# A nanobody interface on an Actinomycetota thioesterase-like protein

The nanobody covered a strand surface and the adjoining helix of its target, a fluoroacetyl-CoA-specific thioesterase-like domain-containing protein from Actinomycetota. Leucines and alanines formed a nonpolar patch there, bordered by acidic side chains.

Target sequence: MPGLRGLAALTVTDADTAVALRSGEVPTLATPRLVALLEEATVSALDGCLGKGETSVGMRVHIDHLAPSAPGSLVDAEVVLEAVEGRRLTFAGTARVGDDVVARATIVRVVVETDRFLDRVTGGAG

Starting nanobody: EVQLVESGGGLVQPGGSLTLSCAASGSISSINVAAWYRQAPGKKRELVAGIFRSGSTIYADSVKGRFTISRDNAKNSVYLQMNSLRAEDTAVYYCAVELEDEPFYYHWGQGTLVTVSS

In silico complex, binder last:
Amino acid sequence: MPGLRGLAALTVTDADTAVALRSGEVPTLATPRLVALLEEATVSALDGCLGKGETSVGMRVHIDHLAPSAPGSLVDAEVVLEAVEGRRLTFAGTARVGDDVVARATIVRVVVETDRFLDRVTGGAG
Amino acid sequence: EVQLVESGGGLVQPGGSLTLSCAASGSISSINVAAWYRQAPGKKRELVAGIFRSGSTIYADSVKGRFTISRDNAKNSVYLQMNSLRAEDTAVYYCAVELEDEPFYYHWGQGTLVTVSS
Repeated sequence: MPGLRGLAALTVTDADTAVALRSGEVPTLATPRLVALLEEATVSALDGCLGKGETSVGMRVHIDHLAPSAPGSLVDAEVVLEAVEGRRLTFAGTARVGDDVVARATIVRVVVETDRFLDRVTGGAG
Repeated sequence: EVQLVESGGGLVQPGGSLTLSCAASGSISSINVAAWYRQAPGKKRELVAGIFRSGSTIYADSVKGRFTISRDNAKNSVYLQMNSLRAEDTAVYYCAVELEDEPFYYHWGQGTLVTVSS
């Protein structure tokens, strides 16, 4: 599995800004929205690669948000799966506007069985 | 609903060229990301090329300089021009697209076989 790549993209809207998400006071792309974009890319990388009844969930994100992006910006994200340790998947991620790197991240996802994971969240007896 | 139809695969000699096409049909918003993947027998699926709505492109190192991805938004189509083909390019090639109004969901084609005979 190392070497899998995933892509995602975002056209920044007013709803994606720090002020809109209540993560800051400026009307530019919020860091948590950028994290979500990079996680989307990790999900894309794993599409069709997990076993039956499996999914992945986010565990850890380390992000350097290096530049602001105004509404209307086109943000392109790419991740690469660098390591697999049991059920833990470690991705390196980069987000760009044009040629400019606006974020770098390390993202860890964990492969889980979907039904078992949901039972823990909903408080089911299972 | 949304369907992707790949075409253009076939048998070709080393050094030859092929153009793969991927046409999206159904209720289509703008293509946000499009990509070509390939899977050779006994190998894991790999990203070959991607193109973003921004027009930016990425390529696997193994195909840089030989393959070119492009898109025609008016036709909802994605293309892969493959030049200087080699035996190791033999694989089933899959088109995948994410639509702007369906985040987290990639639509996949059924695949088209490219065989480069030595």

All structures and binding effects were computed, not measured. Numbering is sequential along each chain and follows no antibody scheme. Each variant was built on, and compared with, the best design so far, called the incumbent.

## The CDRs along the strand surface

Variant 1 put histidine in place of Phe52 (CDR2) and asparagine in place of Phe104 (CDR3), and came out far behind in the prediction. The first ring had rested on target Leu7 and Asp76, the second on target Glu40 and Val43. Polar replacements may have weakened that packing, but no reliable pose emerged.

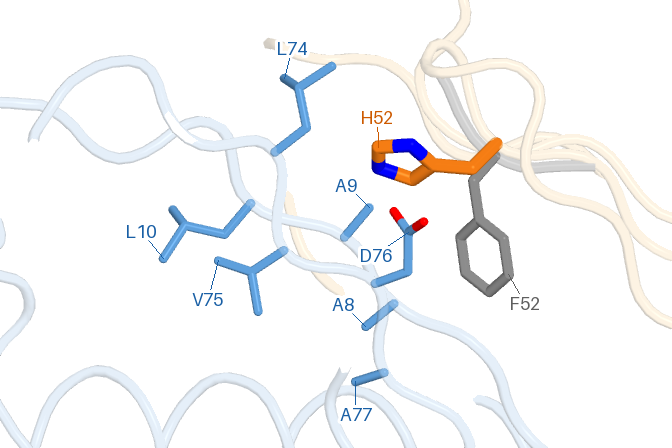
Histidine (orange) in place of Phe52 (gray), overlaid on the earlier pose, with target residues including Ala9 and Asp76 in blue. Throughout, dashed lines are the polar contacts of just the one model drawn; the text counts only contacts that most of the models share.

Glutamate in place of Val33 (CDR1) and lysine in place of Ser54 (CDR2) gave variant 2 a large predicted loss. Val33 had covered target Leu7, Ala8 and Ala9, while Ser54 touched target Leu74 and hydrogen-bonded to target Asp76. The new arrangement was uncertain, although burying a charge against nonpolar residues is usually costly.

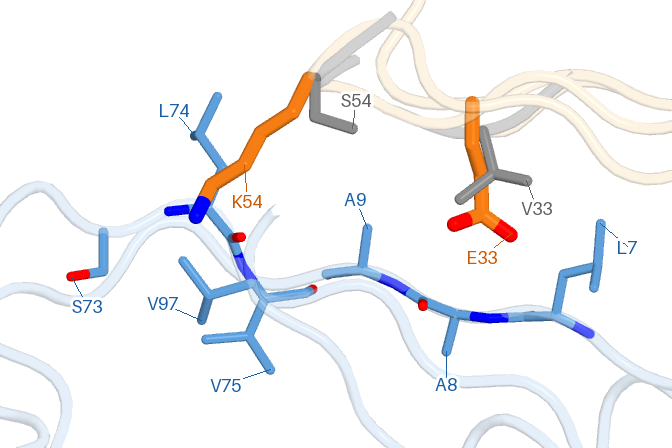
Glutamate in place of Val33 and lysine in place of Ser54, overlaid on the earlier pose near target Leu7, Ala9 and Leu74.

Variant 3, with tyrosine in place of Phe52 and lysine in place of Glu98 (CDR3), scored far below the incumbent. Glu98 had sat near the like charge of target Glu40, so reversing it looked chemically reasonable. Tyrosine's hydroxyl may have crowded the strands, but the binder could not be placed with confidence.

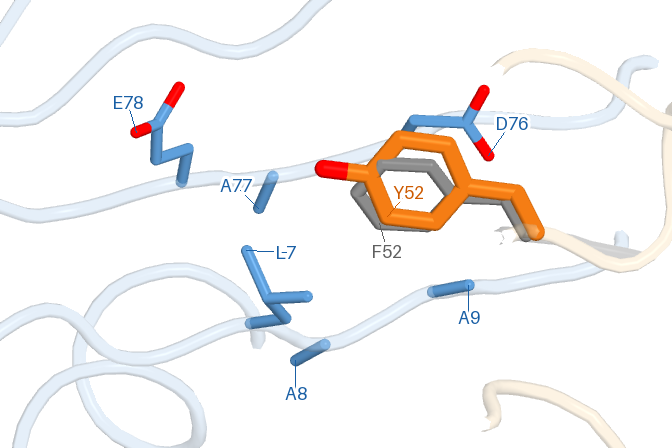
Tyrosine in place of Phe52, overlaid on the earlier pose beside target Leu7 and Asp76.

In variant 4, methionine in place of Asn32 (CDR1) and glutamate in place of Ile58 (CDR2) were predicted to diminish binding sharply. Asn32 had hydrogen-bonded to the backbone of target Ala9, and Ile58 had lain against target Leu7 and Glu78. A lost bond and repulsion between acids were plausible causes, with no dependable model to confirm either.

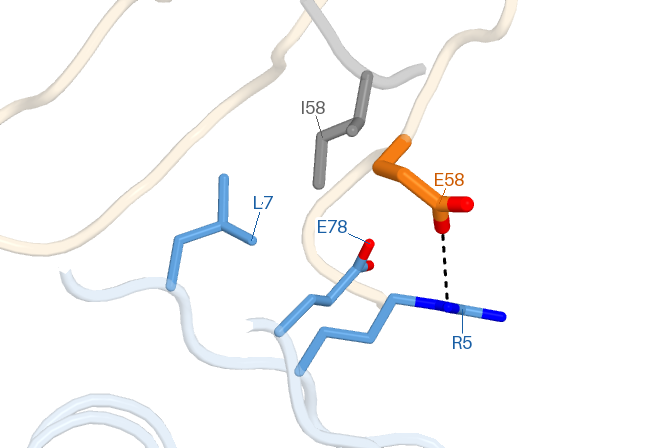
Glutamate in place of Ile58, with target Arg5, Leu7 and Glu78.

Variant 5 combined tyrosine in place of Val33 with phenylalanine in place of Tyr106 (CDR3), for another large predicted loss. Its pose was unresolved. Phenylalanine lacked the hydroxyl that had bonded to the backbone of target Leu7, and tyrosine may have been too bulky for valine's site.

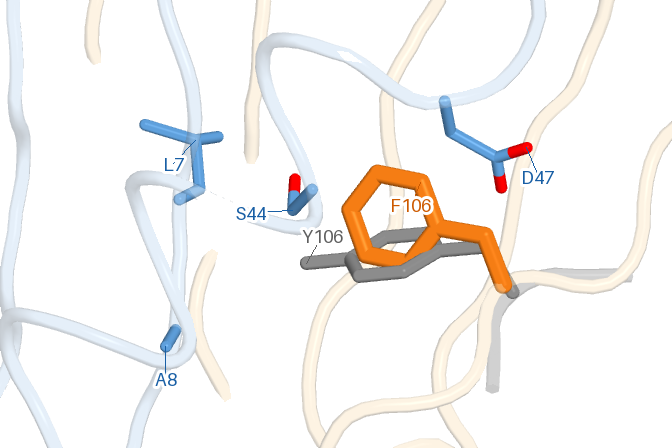
Phenylalanine in place of Tyr106, overlaid on the earlier pose near target Leu7 and Ser44.

With leucine in place of Ser54 and valine in place of Glu100 (CDR3), variant 6 scored far below the incumbent. Glu100 had only grazed target Thr11, so losing serine's bond to target Asp76 seemed the likelier cause, though the new contacts were undetermined.

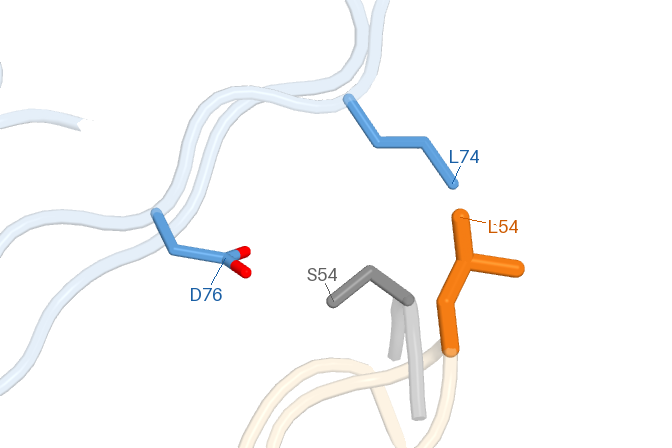
Leucine in place of Ser54, with target Leu74 and Asp76.

## CDR3 at the helix, with its neighboring loops

Phenylalanine in place of Ser54 and valine in place of Phe104 left variant 7 far behind in the prediction. No trustworthy pose resulted. The first mutation removed the hydroxyl facing target Asp76, and the second shrank the side chain against the target helix.

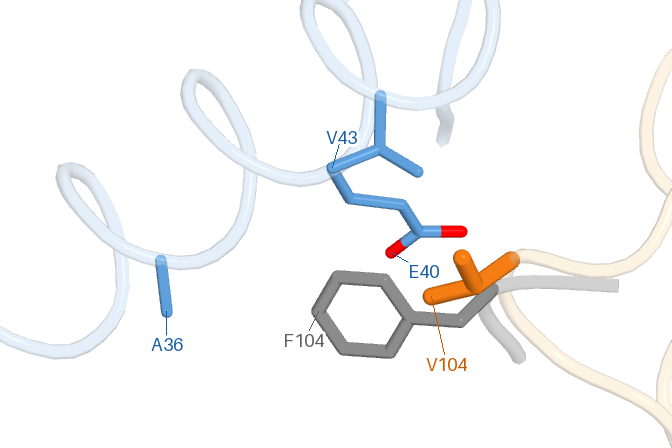
Valine in place of Phe104, with target Ala36, Glu40 and Val43.

Variant 8 carried tyrosine in place of both Val33 and Glu98, and was predicted to diminish binding greatly. Removing the like charge near target Glu40 did not yield a settled complex. The mutation shared with variant 5 suggested crowding at binder position 33, without isolating it.

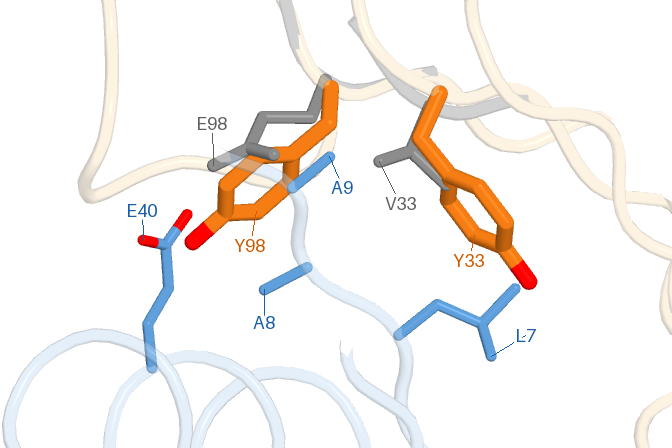
Tyrosines in place of Val33 and Glu98, overlaid on the earlier pose near target Leu7, Ala8, Ala9 and Glu40.

Variant 9 paired phenylalanine in place of Ser54 with tryptophan in place of Phe104, and scored far below the incumbent. Its placement was unreliable. As in variant 7, a ring replaced the small hydrogen-bond donor beside target Asp76, a possible common cause.

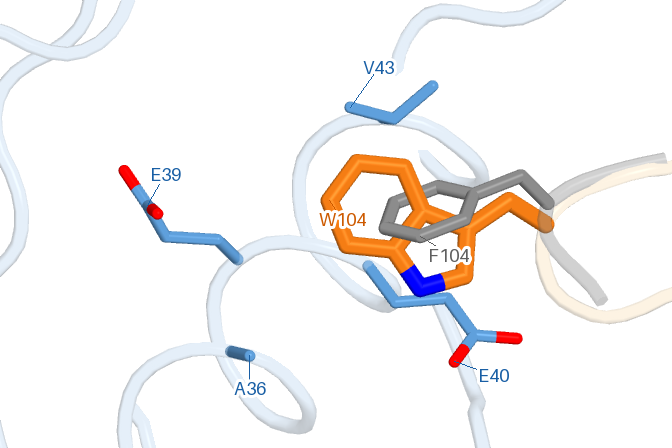
Tryptophan in place of Phe104, overlaid on the earlier pose near target Glu40 and Val43.

Glycine in place of both Ser56 (CDR2) and Phe104 brought variant 10 a large predicted gain, making it the incumbent. Binder position 56 still only brushed target Asp76. Gly104 gave up the ring's packing and a backbone hydrogen bond to target Glu40, while binder Phe52 gained contact with target Ala9. These contacts did not readily explain the gain; glycine's flexibility may have let the loops settle better.

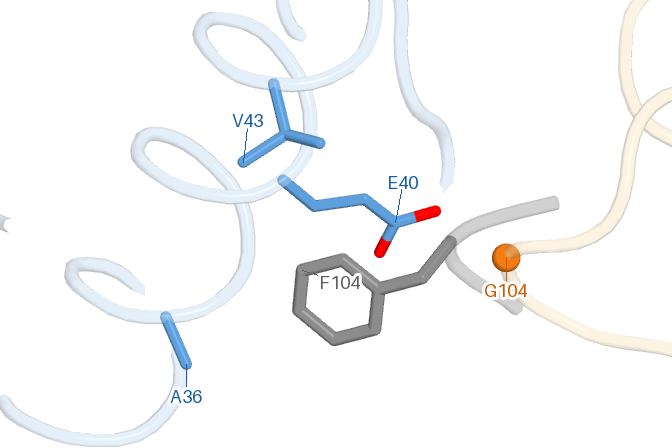
Glycine in place of Phe104, with target Ala36, Glu40 and Val43.

## Around the CDR2 hairpin

Variant 11 added serine in place of Arg53 and leucine in place of Ile58, both in CDR2, and came out behind the two-glycine incumbent in the prediction. Arginine's hydrogen bond to target Thr11 disappeared, whereas leucine kept contact with target Glu78 and also reached target Leu7. Either the missing arginine or leucine's different shape could have been responsible.

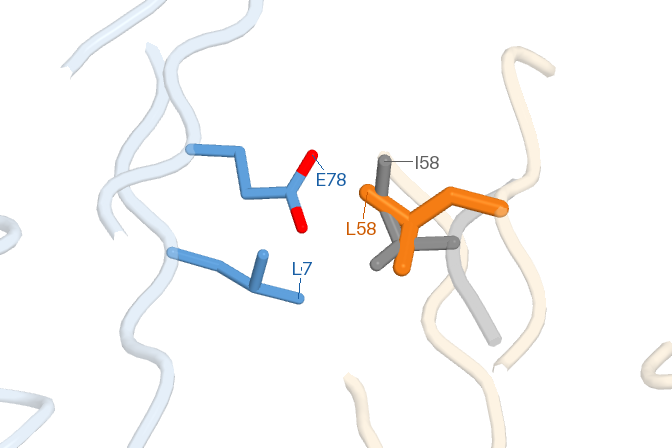
Leucine in place of Ile58, with target Leu7 and Glu78.

Serine in place of Gly50 and arginine in place of Tyr59, also in CDR2, gave variant 12 a steep predicted loss. Gly50 had scarcely met target Leu7, Tyr59 had no consistent partner, and no convincing pose formed, so contacts left the result unexplained.

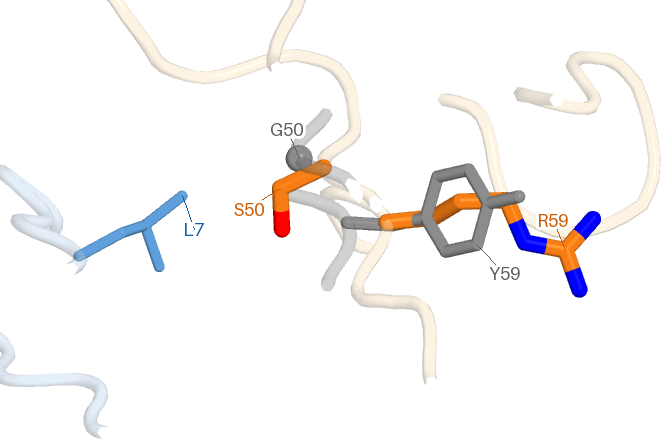
Serine in place of Gly50 and arginine in place of Tyr59, with target Leu7.

Variant 13, with tryptophan in place of Asn32 and histidine in place of Ser54, scored far below the incumbent. Both small residues had hydrogen-bonded to the target, at Ala9 and Asp76 respectively. Rings probably could not reproduce that geometry, though the modelled complex was too uncertain to tell.

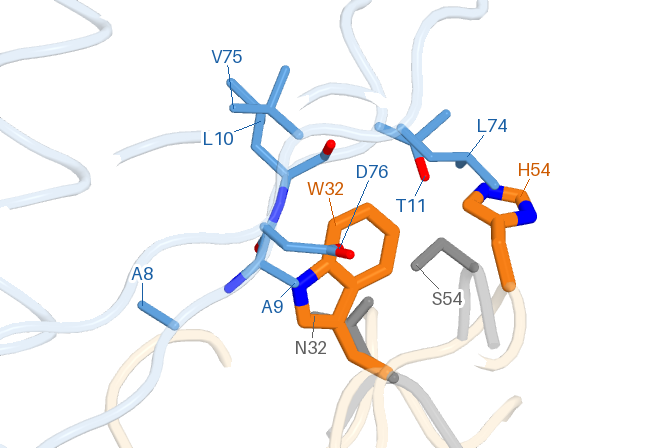
Tryptophan in place of Asn32 and histidine in place of Ser54, overlaid on the earlier pose near target Ala9, Leu74 and Asp76.

## The base of CDR3 and the CDR2 face

In variant 14, threonine in place of Gly56 and serine in place of Tyr106 were predicted to diminish binding severely. Neither new residue held a stable target contact, and tyrosine's bond to the backbone of target Leu7 was gone. Serine was probably too short to bridge the gap.

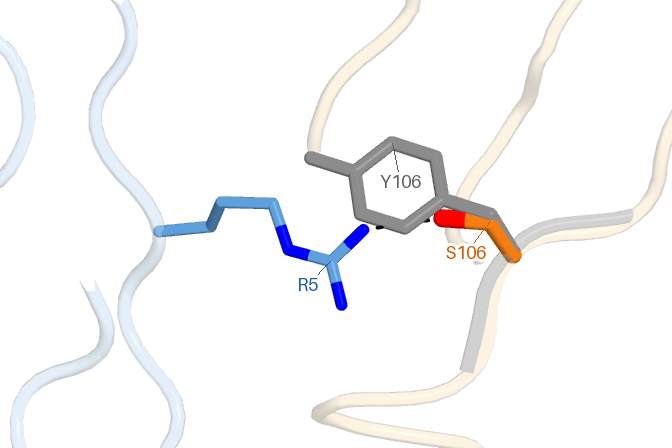
Serine in place of Tyr106, with the old binder overlaid on the new pose and target Arg5 drawn.

Variant 15 put phenylalanine in place of Glu100 and glutamine in place of Tyr106, scored above the incumbent, and replaced it. Phe100 only skimmed target Thr11. Gln106 traded the bond to target Leu7 for packing against target Ser44 and hydrogen bonds to that serine's backbone and side chain and to target Asp47. Elsewhere, the backbone of binder Tyr59 bonded to target Arg5, while binder Phe52 and Arg53 let go of target Ala9 and Thr11. Glutamine's polar network plausibly drove the gain, but that mutation was never tested alone.

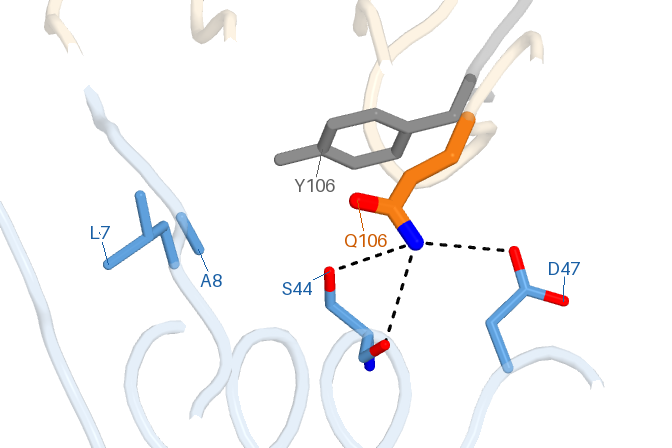
Glutamine in place of Tyr106, with target Leu7, Ala8, Ser44 and Asp47.

Tyrosine in place of Phe52 and lysine in place of Ser54 put variant 16 far behind in the prediction. The pose changed. Binder residue 52 left target Leu7, Asp76 and Ala77 for target Leu50, Val111 and the Gly86 backbone. Binder residue 54 left target Leu74 and Asp76 for target Gly53, Glu54 and Glu113. The larger pair apparently fitted the original site poorly.

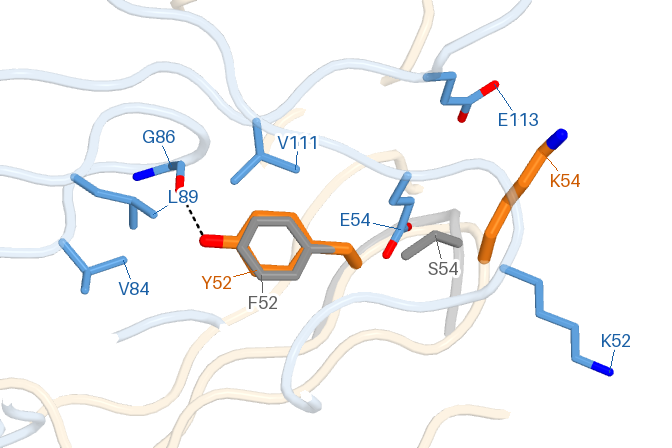
Tyrosine in place of Phe52 and lysine in place of Ser54, with the old binder overlaid on the new pose near target Glu54, Gly86, Val111 and Glu113.

## The interface as a whole

Variant 15 was the best overall, scoring far above the start with a confidently predicted interface. It carried glycine in place of Ser56 and Phe104, phenylalanine in place of Glu100, and glutamine in place of Tyr106.

Final nanobody: EVQLVESGGGLVQPGGSLTLSCAASGSISSINVAAWYRQAPGKKRELVAGIFRSGGTIYADSVKGRFTISRDNAKNSVYLQMNSLRAEDTAVYYCAVELFDEPGYQHWGQGTLVTVSS

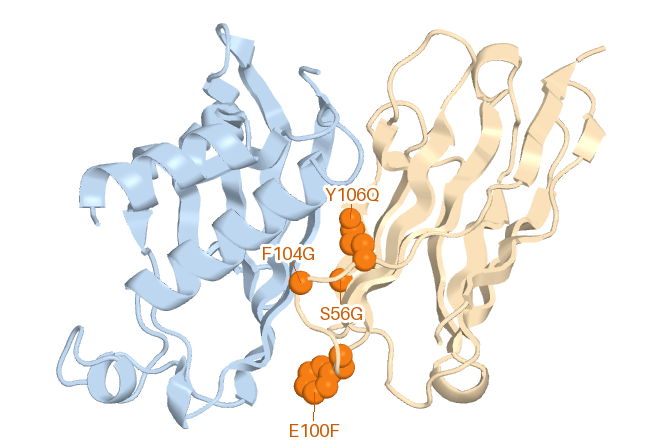
The final complex, with the target pale blue, the binder pale orange and side chains that differ from the start as orange spheres.

The predictions favored nonpolar cover over target Leu7 and its neighbors, supplied by binder Val33, Phe52 and Ile58. Alongside it, they favored small polar residues: binder Asn32 for the backbone of target Ala9, and binder Ser54 for target Asp76. Near the helix, binder Gln106 offered an amide long enough to reach target Ser44 and Asp47, and the binder's framework residues Arg45 and Trp108 also bonded to that aspartate. Glycines at binder positions 56 and 104 were favored as a pair.

The predictions disfavored variants with added bulk at binder positions 32, 33 or 54, acids at 33 or 58, polar rings at 52, or serine at 106. Because all mutations came in pairs, each single-position preference remained an inference.